# A nanobody against a Deltaproteobacteria aldehyde-activating protein

The target was an aldehyde-activating protein from a Deltaproteobacteria bacterium.

Target sequence: MRLEGTCHCGNIAIVLETEQAPRDLPLRACACSFCRRHGARTTSDPAGRARVGIQDRALTSRYVFGLRTAEMVVCARCGVYCGAVMREGKQAWAVLNANLFLDPAFDRSAQSVSYEGETAEQRIARRKRLWTPVELLEP

Starting nanobody, numbered sequentially along its chain: EVQLVESGGGLVQAGGSLRLSCAASGSISRIDAMGWYRQAPGKQRVVVASISRSGLIFYSNSVKGRFTISRDNAKNTVYLQMNSLKPEDTAVYYCWLEGRRLRAYWGQGTQVTVSS

The two are predicted to dock like this:
Amino acid sequence: MRLEGTCHCGNIAIVLETEQAPRDLPLRACACSFCRRHGARTTSDPAGRARVGIQDRALTSRYVFGLRTAEMVVCARCGVYCGAVMREGKQAWAVLNANLFLDPAFDRSAQSVSYEGETAEQRIARRKRLWTPVELLEP
Amino acid sequence: EVQLVESGGGLVQAGGSLRLSCAASGSISRIDAMGWYRQAPGKQRVVVASISRSGLIFYSNSVKGRFTISRDNAKNTVYLQMNSLKPEDTAVYYCWLEGRRLRAYWGQGTQVTVSS
């Protein structure tokens, strides 16, 4: 399966390659104040592969807050939150905003999740286990 | 426009090998990934292997250890070495690439048939 989507203006594209059926992918709504403000519902597959394609770096925000362990990828032109990326050396992992796929398989309830109280180490370990290996592809 | 030309498909006995190749031509300003999907009769097209611009490789679980993807950046060509072929590998194999905005381009497909 190949799931693809873009932000509203097309500056940022996302792809998830997965062997799972889209309806079987996790759908999570993080309770943090950033995700609640966006109404974000994210998905991932630790056995899959993700790509984030950027057309214009100057129109792409990589927002960092809290424990500063990941970047929130937001299109600065159209405001769409595309996903979060955590880097470690040459490796990176992502969780992707499933709303960008515009796919009926995600027309379902998201699992509410909260990661409040995690240490940075716990948060990094969880993401390595649950998030999707990703590459950011820039101009 | 980008064009993909596939070659190397055919009929082979179980346990045998084939090498697929796919050359991209045309107005190629950016290639972010290349790879192979396959579609068996009556089934959905599924990923087999991919290789990104930076050389990151993905394999489906069904082909790990048996198939090897590689590319020649100078020729914009991707290869799939398929060893230890099984009847379950019988499918049409599609070359694809991702250009700008991760836009996918697809080849016409090449038949691989593995007889028992």

All structures and binding effects here were predicted by computation, and none was measured.

## CDR2 beside the target's Arg49

Round 1 put methionine in place of the nanobody's Leu56, a CDR2 residue that only grazed the target's Arg49 and Glu135. With this substitution, the target was predicted to be engaged better than by the starting design. Met56 lay against the target's Arg49, Pro133 and Val134, probably because its longer, flexible chain reached a surface that branched leucine could not. This variant became the reference, the design on which further substitutions were made and against which they were judged.

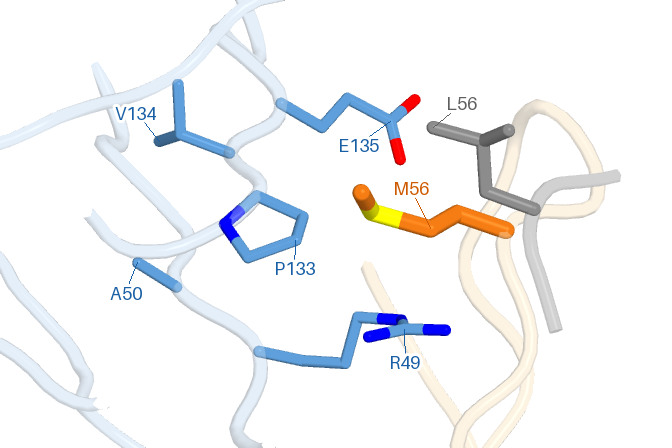
Methionine in place of Leu56 near the target's Arg49, Pro133, Val134 and Glu135, with the old side chain gray, the new one orange and target residues blue. Throughout, dashed lines are the polar contacts of just the one model drawn; some don't hold up in repeat predictions, and the text doesn't count them.

Round 2 tried threonine in place of Met56, which rested on the target's Arg49, Pro133 and Val134. Predicted affinity fell sharply, and methionine stayed. Thr56 merely brushed Arg49 and Glu135, while the nanobody's Ser50 traded its hydrogen bond with the target's Glu17 for one with Arg49. Threonine was presumably too short and polar to cover this patch.

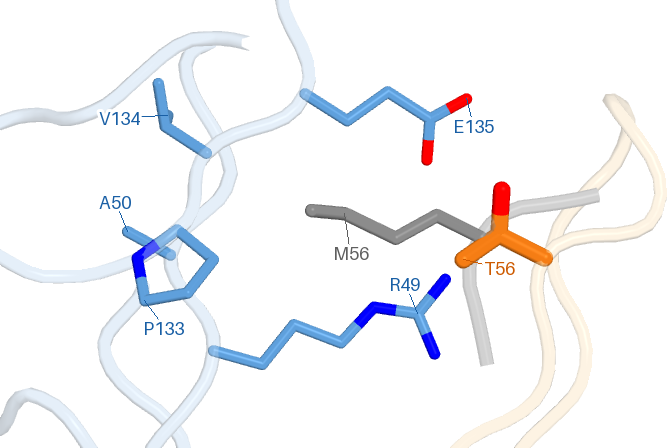
Threonine in place of Met56, with the target's Arg49, Pro133, Val134 and Glu135.

## Polar contacts of CDR3 and CDR2

Round 3 placed tryptophan at Glu98 in the nanobody's CDR3, where the glutamate formed salt bridges with the target's Arg2 and Arg51. The calculations suggested poorer binding than the reference, and the substitution was dropped. The nanobody adopted a different pose, with Trp98 against the target's Ala13, Gly53, Ile54 and Gln55. A bulky neutral ring could not pair with the arginines, and its new packing apparently did not make up the loss.

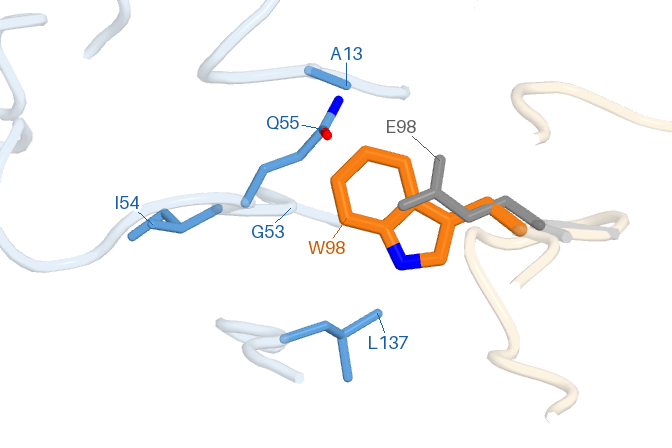
Tryptophan in place of Glu98 near the target's Ala13, Gly53, Ile54 and Gln55, with the old binder laid onto the new pose.

Round 4 introduced aspartate in place of CDR2's Ser54, which hydrogen-bonded to the target's Glu135. Given this change, the variant was expected to fall short of the reference, so serine was kept. Asp54 still touched Glu135 and bonded to it through the backbone, but it brought two negative charges close together. Their repulsion was the likely cost.

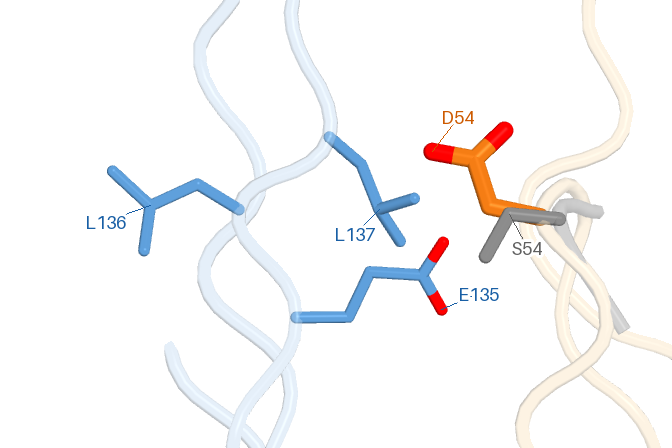
Aspartate in place of Ser54, beside the target's Glu135, Leu136 and Leu137.

Round 5 tested asparagine in place of CDR3's Arg101, which hydrogen-bonded to the backbone of the target's Gly10 and leaned on Gln55. The predicted binding was essentially unchanged, and the reference stood. Asn101 made the same contacts, suggesting that neither arginine's length nor its charge was needed here.

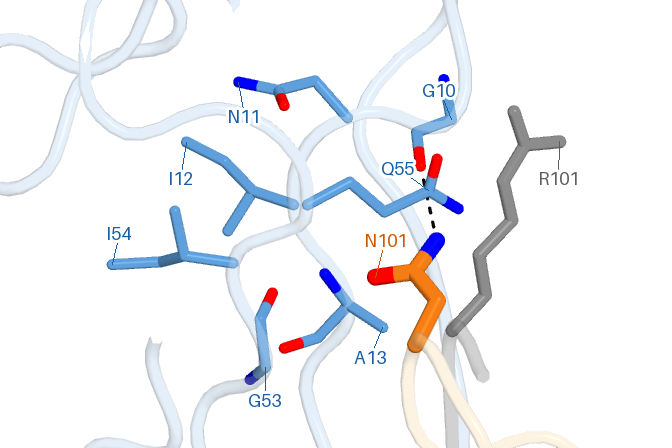
Asparagine in place of Arg101, with the target's Gly10, Asn11 and Gln55.

## The CDR2 flank, CDR1 and the base of CDR3

Round 6 put glutamine in place of CDR2's Phe58, whose ring lay across the target's Glu17, Gly48 and Arg49. With glutamine there, the modelled engagement was far worse than the reference's, and the change was discarded. Gln58 touched only Arg49, and the nanobody's neighboring Ile57 lost its backbone hydrogen bond to that arginine. A nonpolar side chain at 58 probably covered the aliphatic parts of these charged residues and steadied the adjacent backbone.

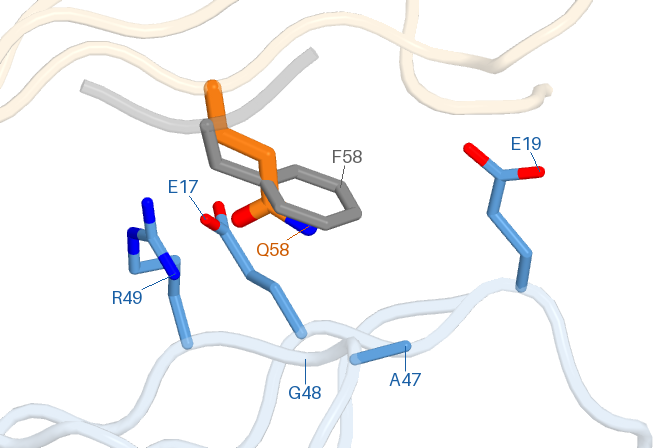
Glutamine in place of Phe58, near the target's Glu17, Gly48 and Arg49.

Round 7 tried asparagine in place of CDR1's Asp32, which sat against the target's Leu137. Predicted affinity improved, and this variant, carrying Asn32 and Met56, became the reference. Asn32 touched the same leucine, so its own contacts did not explain the gain. Removing a negative charge near the target's acidic C-terminal stretch may have helped. Elsewhere, the nanobody's Tyr37 gained hydrogen bonds to the backbone of the target's Met1 and Arg2, while its Arg101 let go of Gly10 and Gln55.

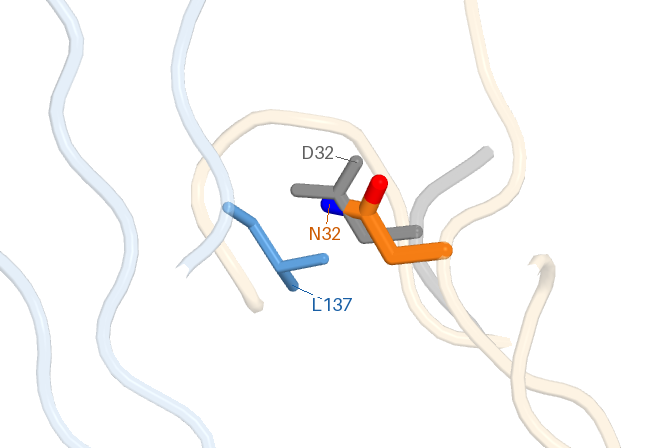
Asparagine in place of Asp32, next to the target's Leu137.

Round 8 set histidine in place of the nanobody's Phe58, which in this reference contacted the target's Glu17 and Arg49. The calculations pointed to poorer binding, and phenylalanine remained. Like glutamine, His58 kept only the Arg49 contact, and the nanobody's Ile57 again lost its backbone bond. An aromatic ring was apparently not enough when that ring was polar.

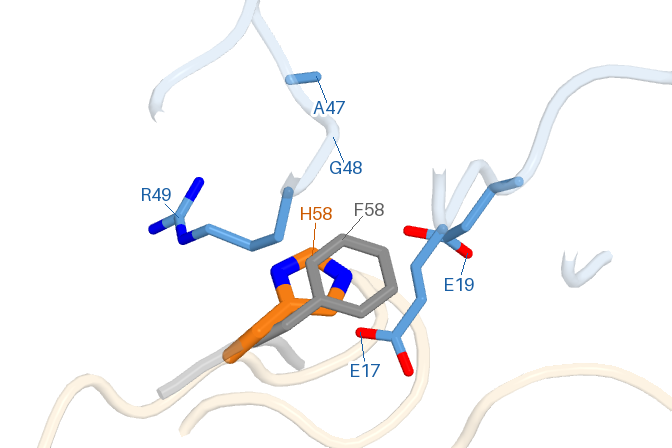
Histidine in place of Phe58, with the target's Glu17, Gly48 and Arg49.

Round 9 put phenylalanine in place of Trp96, which lay on the target's Glu17 at the base of CDR3. This variant was expected to roughly equal the reference and was not taken forward. Phe96 made only glancing contact with the target's Arg2 and Glu17, and the nanobody's Tyr37 exchanged its hydrogen bonds for packing on Arg2. The larger ring seemed to add little that small adjustments could not replace.

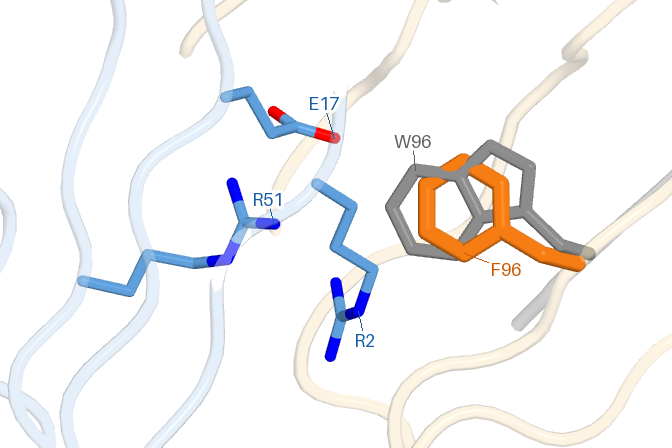
Phenylalanine in place of Trp96, near the target's Arg2, Glu17 and Arg51.

Round 10 tested valine in place of CDR1's Arg30, which hydrogen-bonded to the backbone of the target's Glu138. The prediction was for about the same binding, so the reference was unchanged. Val30 had no persistent contact with the target. The arginine's bond was probably peripheral and worth little.

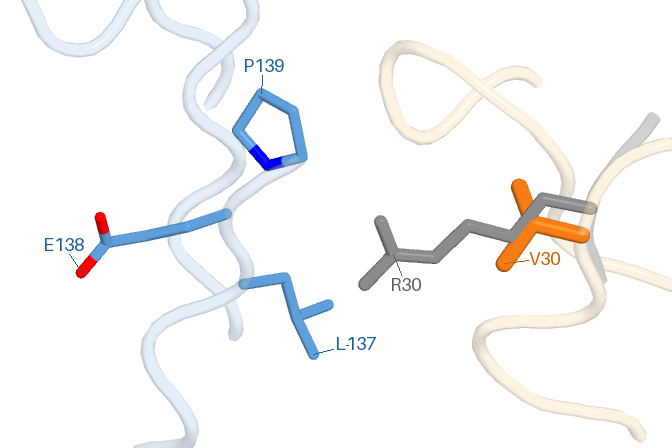
Valine in place of Arg30, near the target's Leu137, Glu138 and Pro139.

## Across the CDR loops

Round 11 combined lysine in place of Ser50, histidine in place of Ser54 and tyrosine in place of Ile57, all in CDR2. The serines had hydrogen-bonded to the target's Glu17 and Glu135, respectively, and Ile57's backbone to Arg49. With these substitutions, predicted engagement was far worse, and the set was dropped. No reliable binding geometry emerged. The larger side chains may have crowded the interface, but no single one could be blamed.

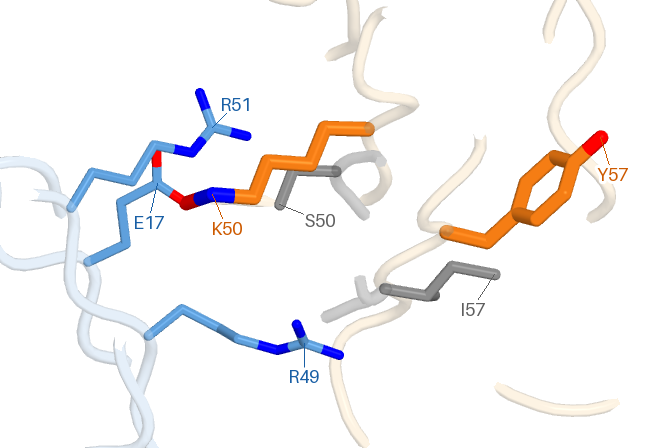
Lysine in place of Ser50 and tyrosine in place of Ile57, with the target's Glu17, Arg49 and Arg51.

Round 12 put glutamate in place of CDR3's Leu102. The leucine nestled among the target's Ala13, Ile14, Val15, Arg51, Val52 and Gly53, and its backbone hydrogen-bonded to Arg2. Computed affinity dropped steeply, and leucine stayed. The variant could not be placed on the target with confidence, probably because burying a carboxylate against this largely hydrophobic strand surface was too costly.

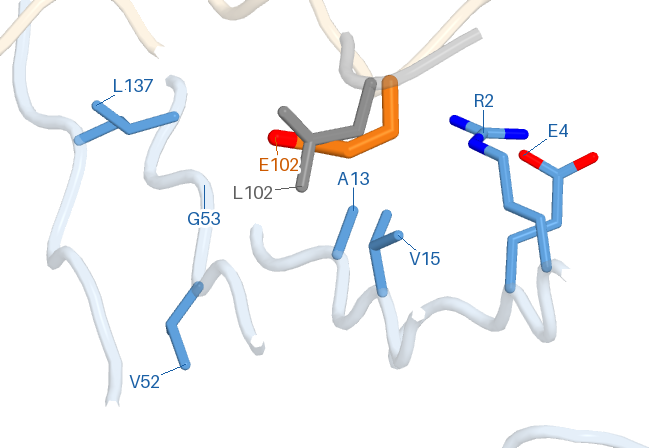
Glutamate in place of Leu102, near the target's Arg2, Ala13, Val15, Val52 and Gly53.

Round 13 brought together aspartate in place of Glu98, asparagine in place of Arg100 and tyrosine in place of Arg103, all in CDR3. Glu98 had paired with the target's Arg2 and Arg51, Arg100's backbone had bonded to Gln55, and Arg103 had skimmed Arg2. The calculations suggested much poorer binding, and none was retained. The pose was too uncertain to read contacts from. A shorter acid might have struggled to reach both arginines, though the other changes could equally have been responsible.

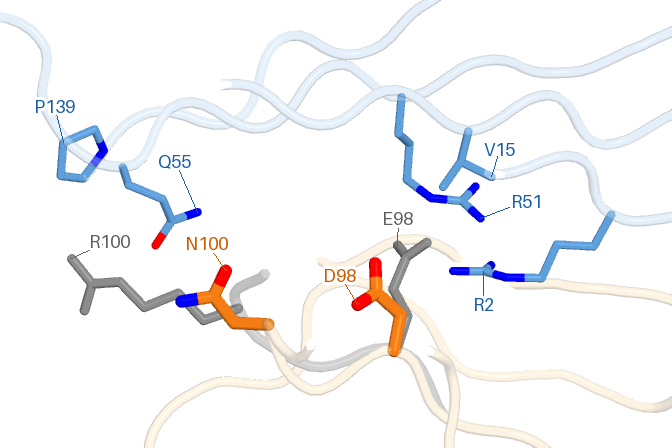
Aspartate in place of Glu98 and asparagine in place of Arg100 near the target's Arg2, Arg51 and Gln55, with the variant laid onto the earlier design's pose.

Round 14 introduced lysine in place of Ala33, glycine in place of Phe58 and phenylalanine in place of Leu102. The nanobody's Ala33 had touched the target's Arg51, Phe58 had covered Glu17 and Arg49, and Leu102 had filled the patch around Ala13 and Val15. The variant was expected to fall far short of the reference and was set aside. Again there was no dependable pose. A positive charge beside Arg51, lost packing at 58 and excess bulk at 102 were all plausible causes that this round could not separate.

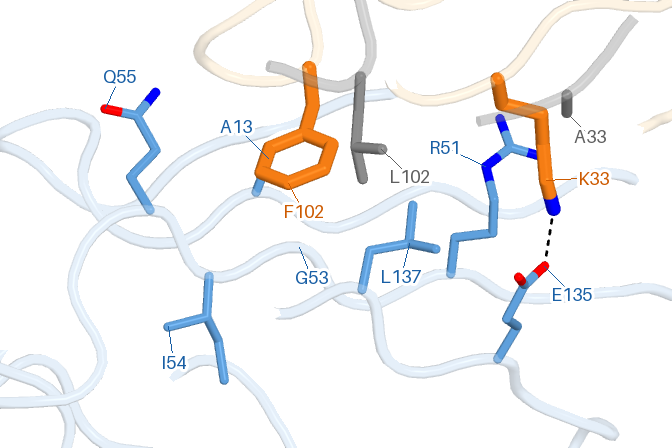
Phenylalanine in place of Leu102 and lysine in place of Ala33, with the target's Ala13, Arg51, Gly53 and Glu135.

Round 15 tried arginine in place of the nanobody's Ser54, the hydrogen-bond partner of the target's Glu135. Predicted binding was about level with the reference, which kept its serine. Arg54 scarcely reached Glu135 and formed no salt bridge. Taken with the aspartate result, this suggested that avoiding a negative charge mattered more here than keeping the serine's bond.

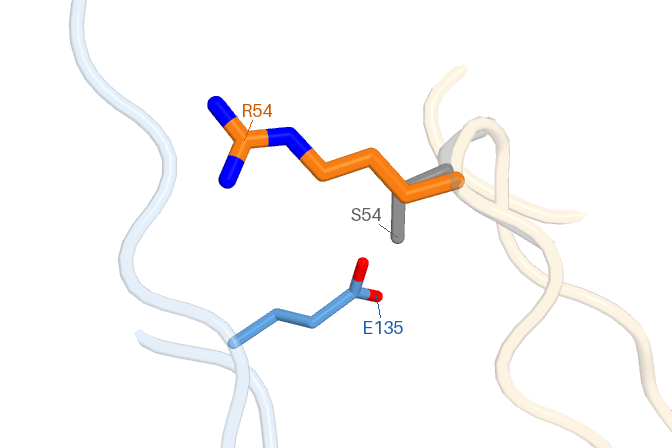
Arginine in place of Ser54, beside the target's Glu135.

Round 16 combined glutamine in place of Arg30, leucine in place of Phe58 and isoleucine in place of Leu102. The nanobody's Arg30 had bonded to the target's Glu138 backbone, Phe58 had rested on Glu17 and Arg49, and Leu102 had occupied the hydrophobic strand patch. With these in place, the target was predicted to be engaged better than by the reference, and all three were kept.

Gln30 only brushed the target's Glu138 and Pro139, while Leu58 preserved the packing on Glu17 and Arg49. Ile102 kept the backbone bond to Arg2 and packed more narrowly, on Ala13 and Val15. The nanobody's Arg53 also picked up contacts with the target's Leu137 and the Glu138 backbone. No substitution could be credited alone, but the result fitted a need for hydrophobic rather than specifically aromatic character at 58.

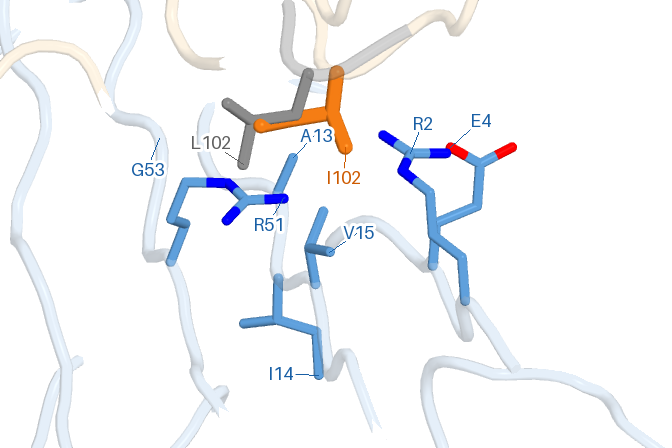
Isoleucine in place of Leu102, with the target's Arg2, Ala13, Val15 and Arg51.

## The whole complex

The best design was the round 16 variant, which differed from the start by Gln30, Asn32, Met56, Leu58 and Ile102. It was predicted to bind far better than the starting nanobody, with a confidently modelled interface.

Final sequence: EVQLVESGGGLVQAGGSLRLSCAASGSISQINAMGWYRQAPGKQRVVVASISRSGMILYSNSVKGRFTISRDNAKNTVYLQMNSLKPEDTAVYYCWLEGRRIRAYWGQGTQVTVSS

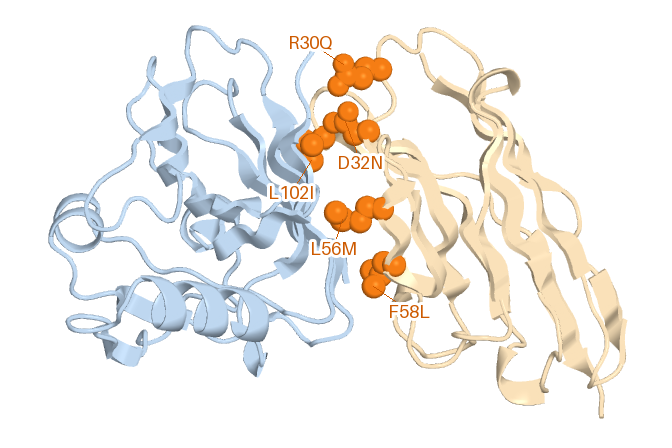
The final complex, with the target pale blue, the nanobody pale orange and the side chains that differ from the start as orange spheres.

## What this target wants

The predictions favored nonpolar side chains at three nanobody positions: a long, flexible methionine at 56 against the target's Arg49 and Pro133, leucine or phenylalanine at 58 over Glu17 and Arg49, and isoleucine or leucine at 102 on Ala13 and Val15. They also favored glutamate at 98, paired with the target's Arg2 and Arg51, and neutral asparagine over aspartate at 32.

Around these, the modelled interface retained hydrogen bonds from the nanobody's Ser50 to the target's Glu17, from Ser52 to Glu135, and from the backbones of Ile57 and Ile102 to Arg49 and Arg2, respectively. Nanobody positions 30, 96 and 101 tolerated the single changes tried, and 54 accepted arginine.

The predictions argued against an acid at nanobody position 54 or 102, a short polar residue at 56, polar side chains at 58, and tryptophan in place of the salt-bridging Glu98.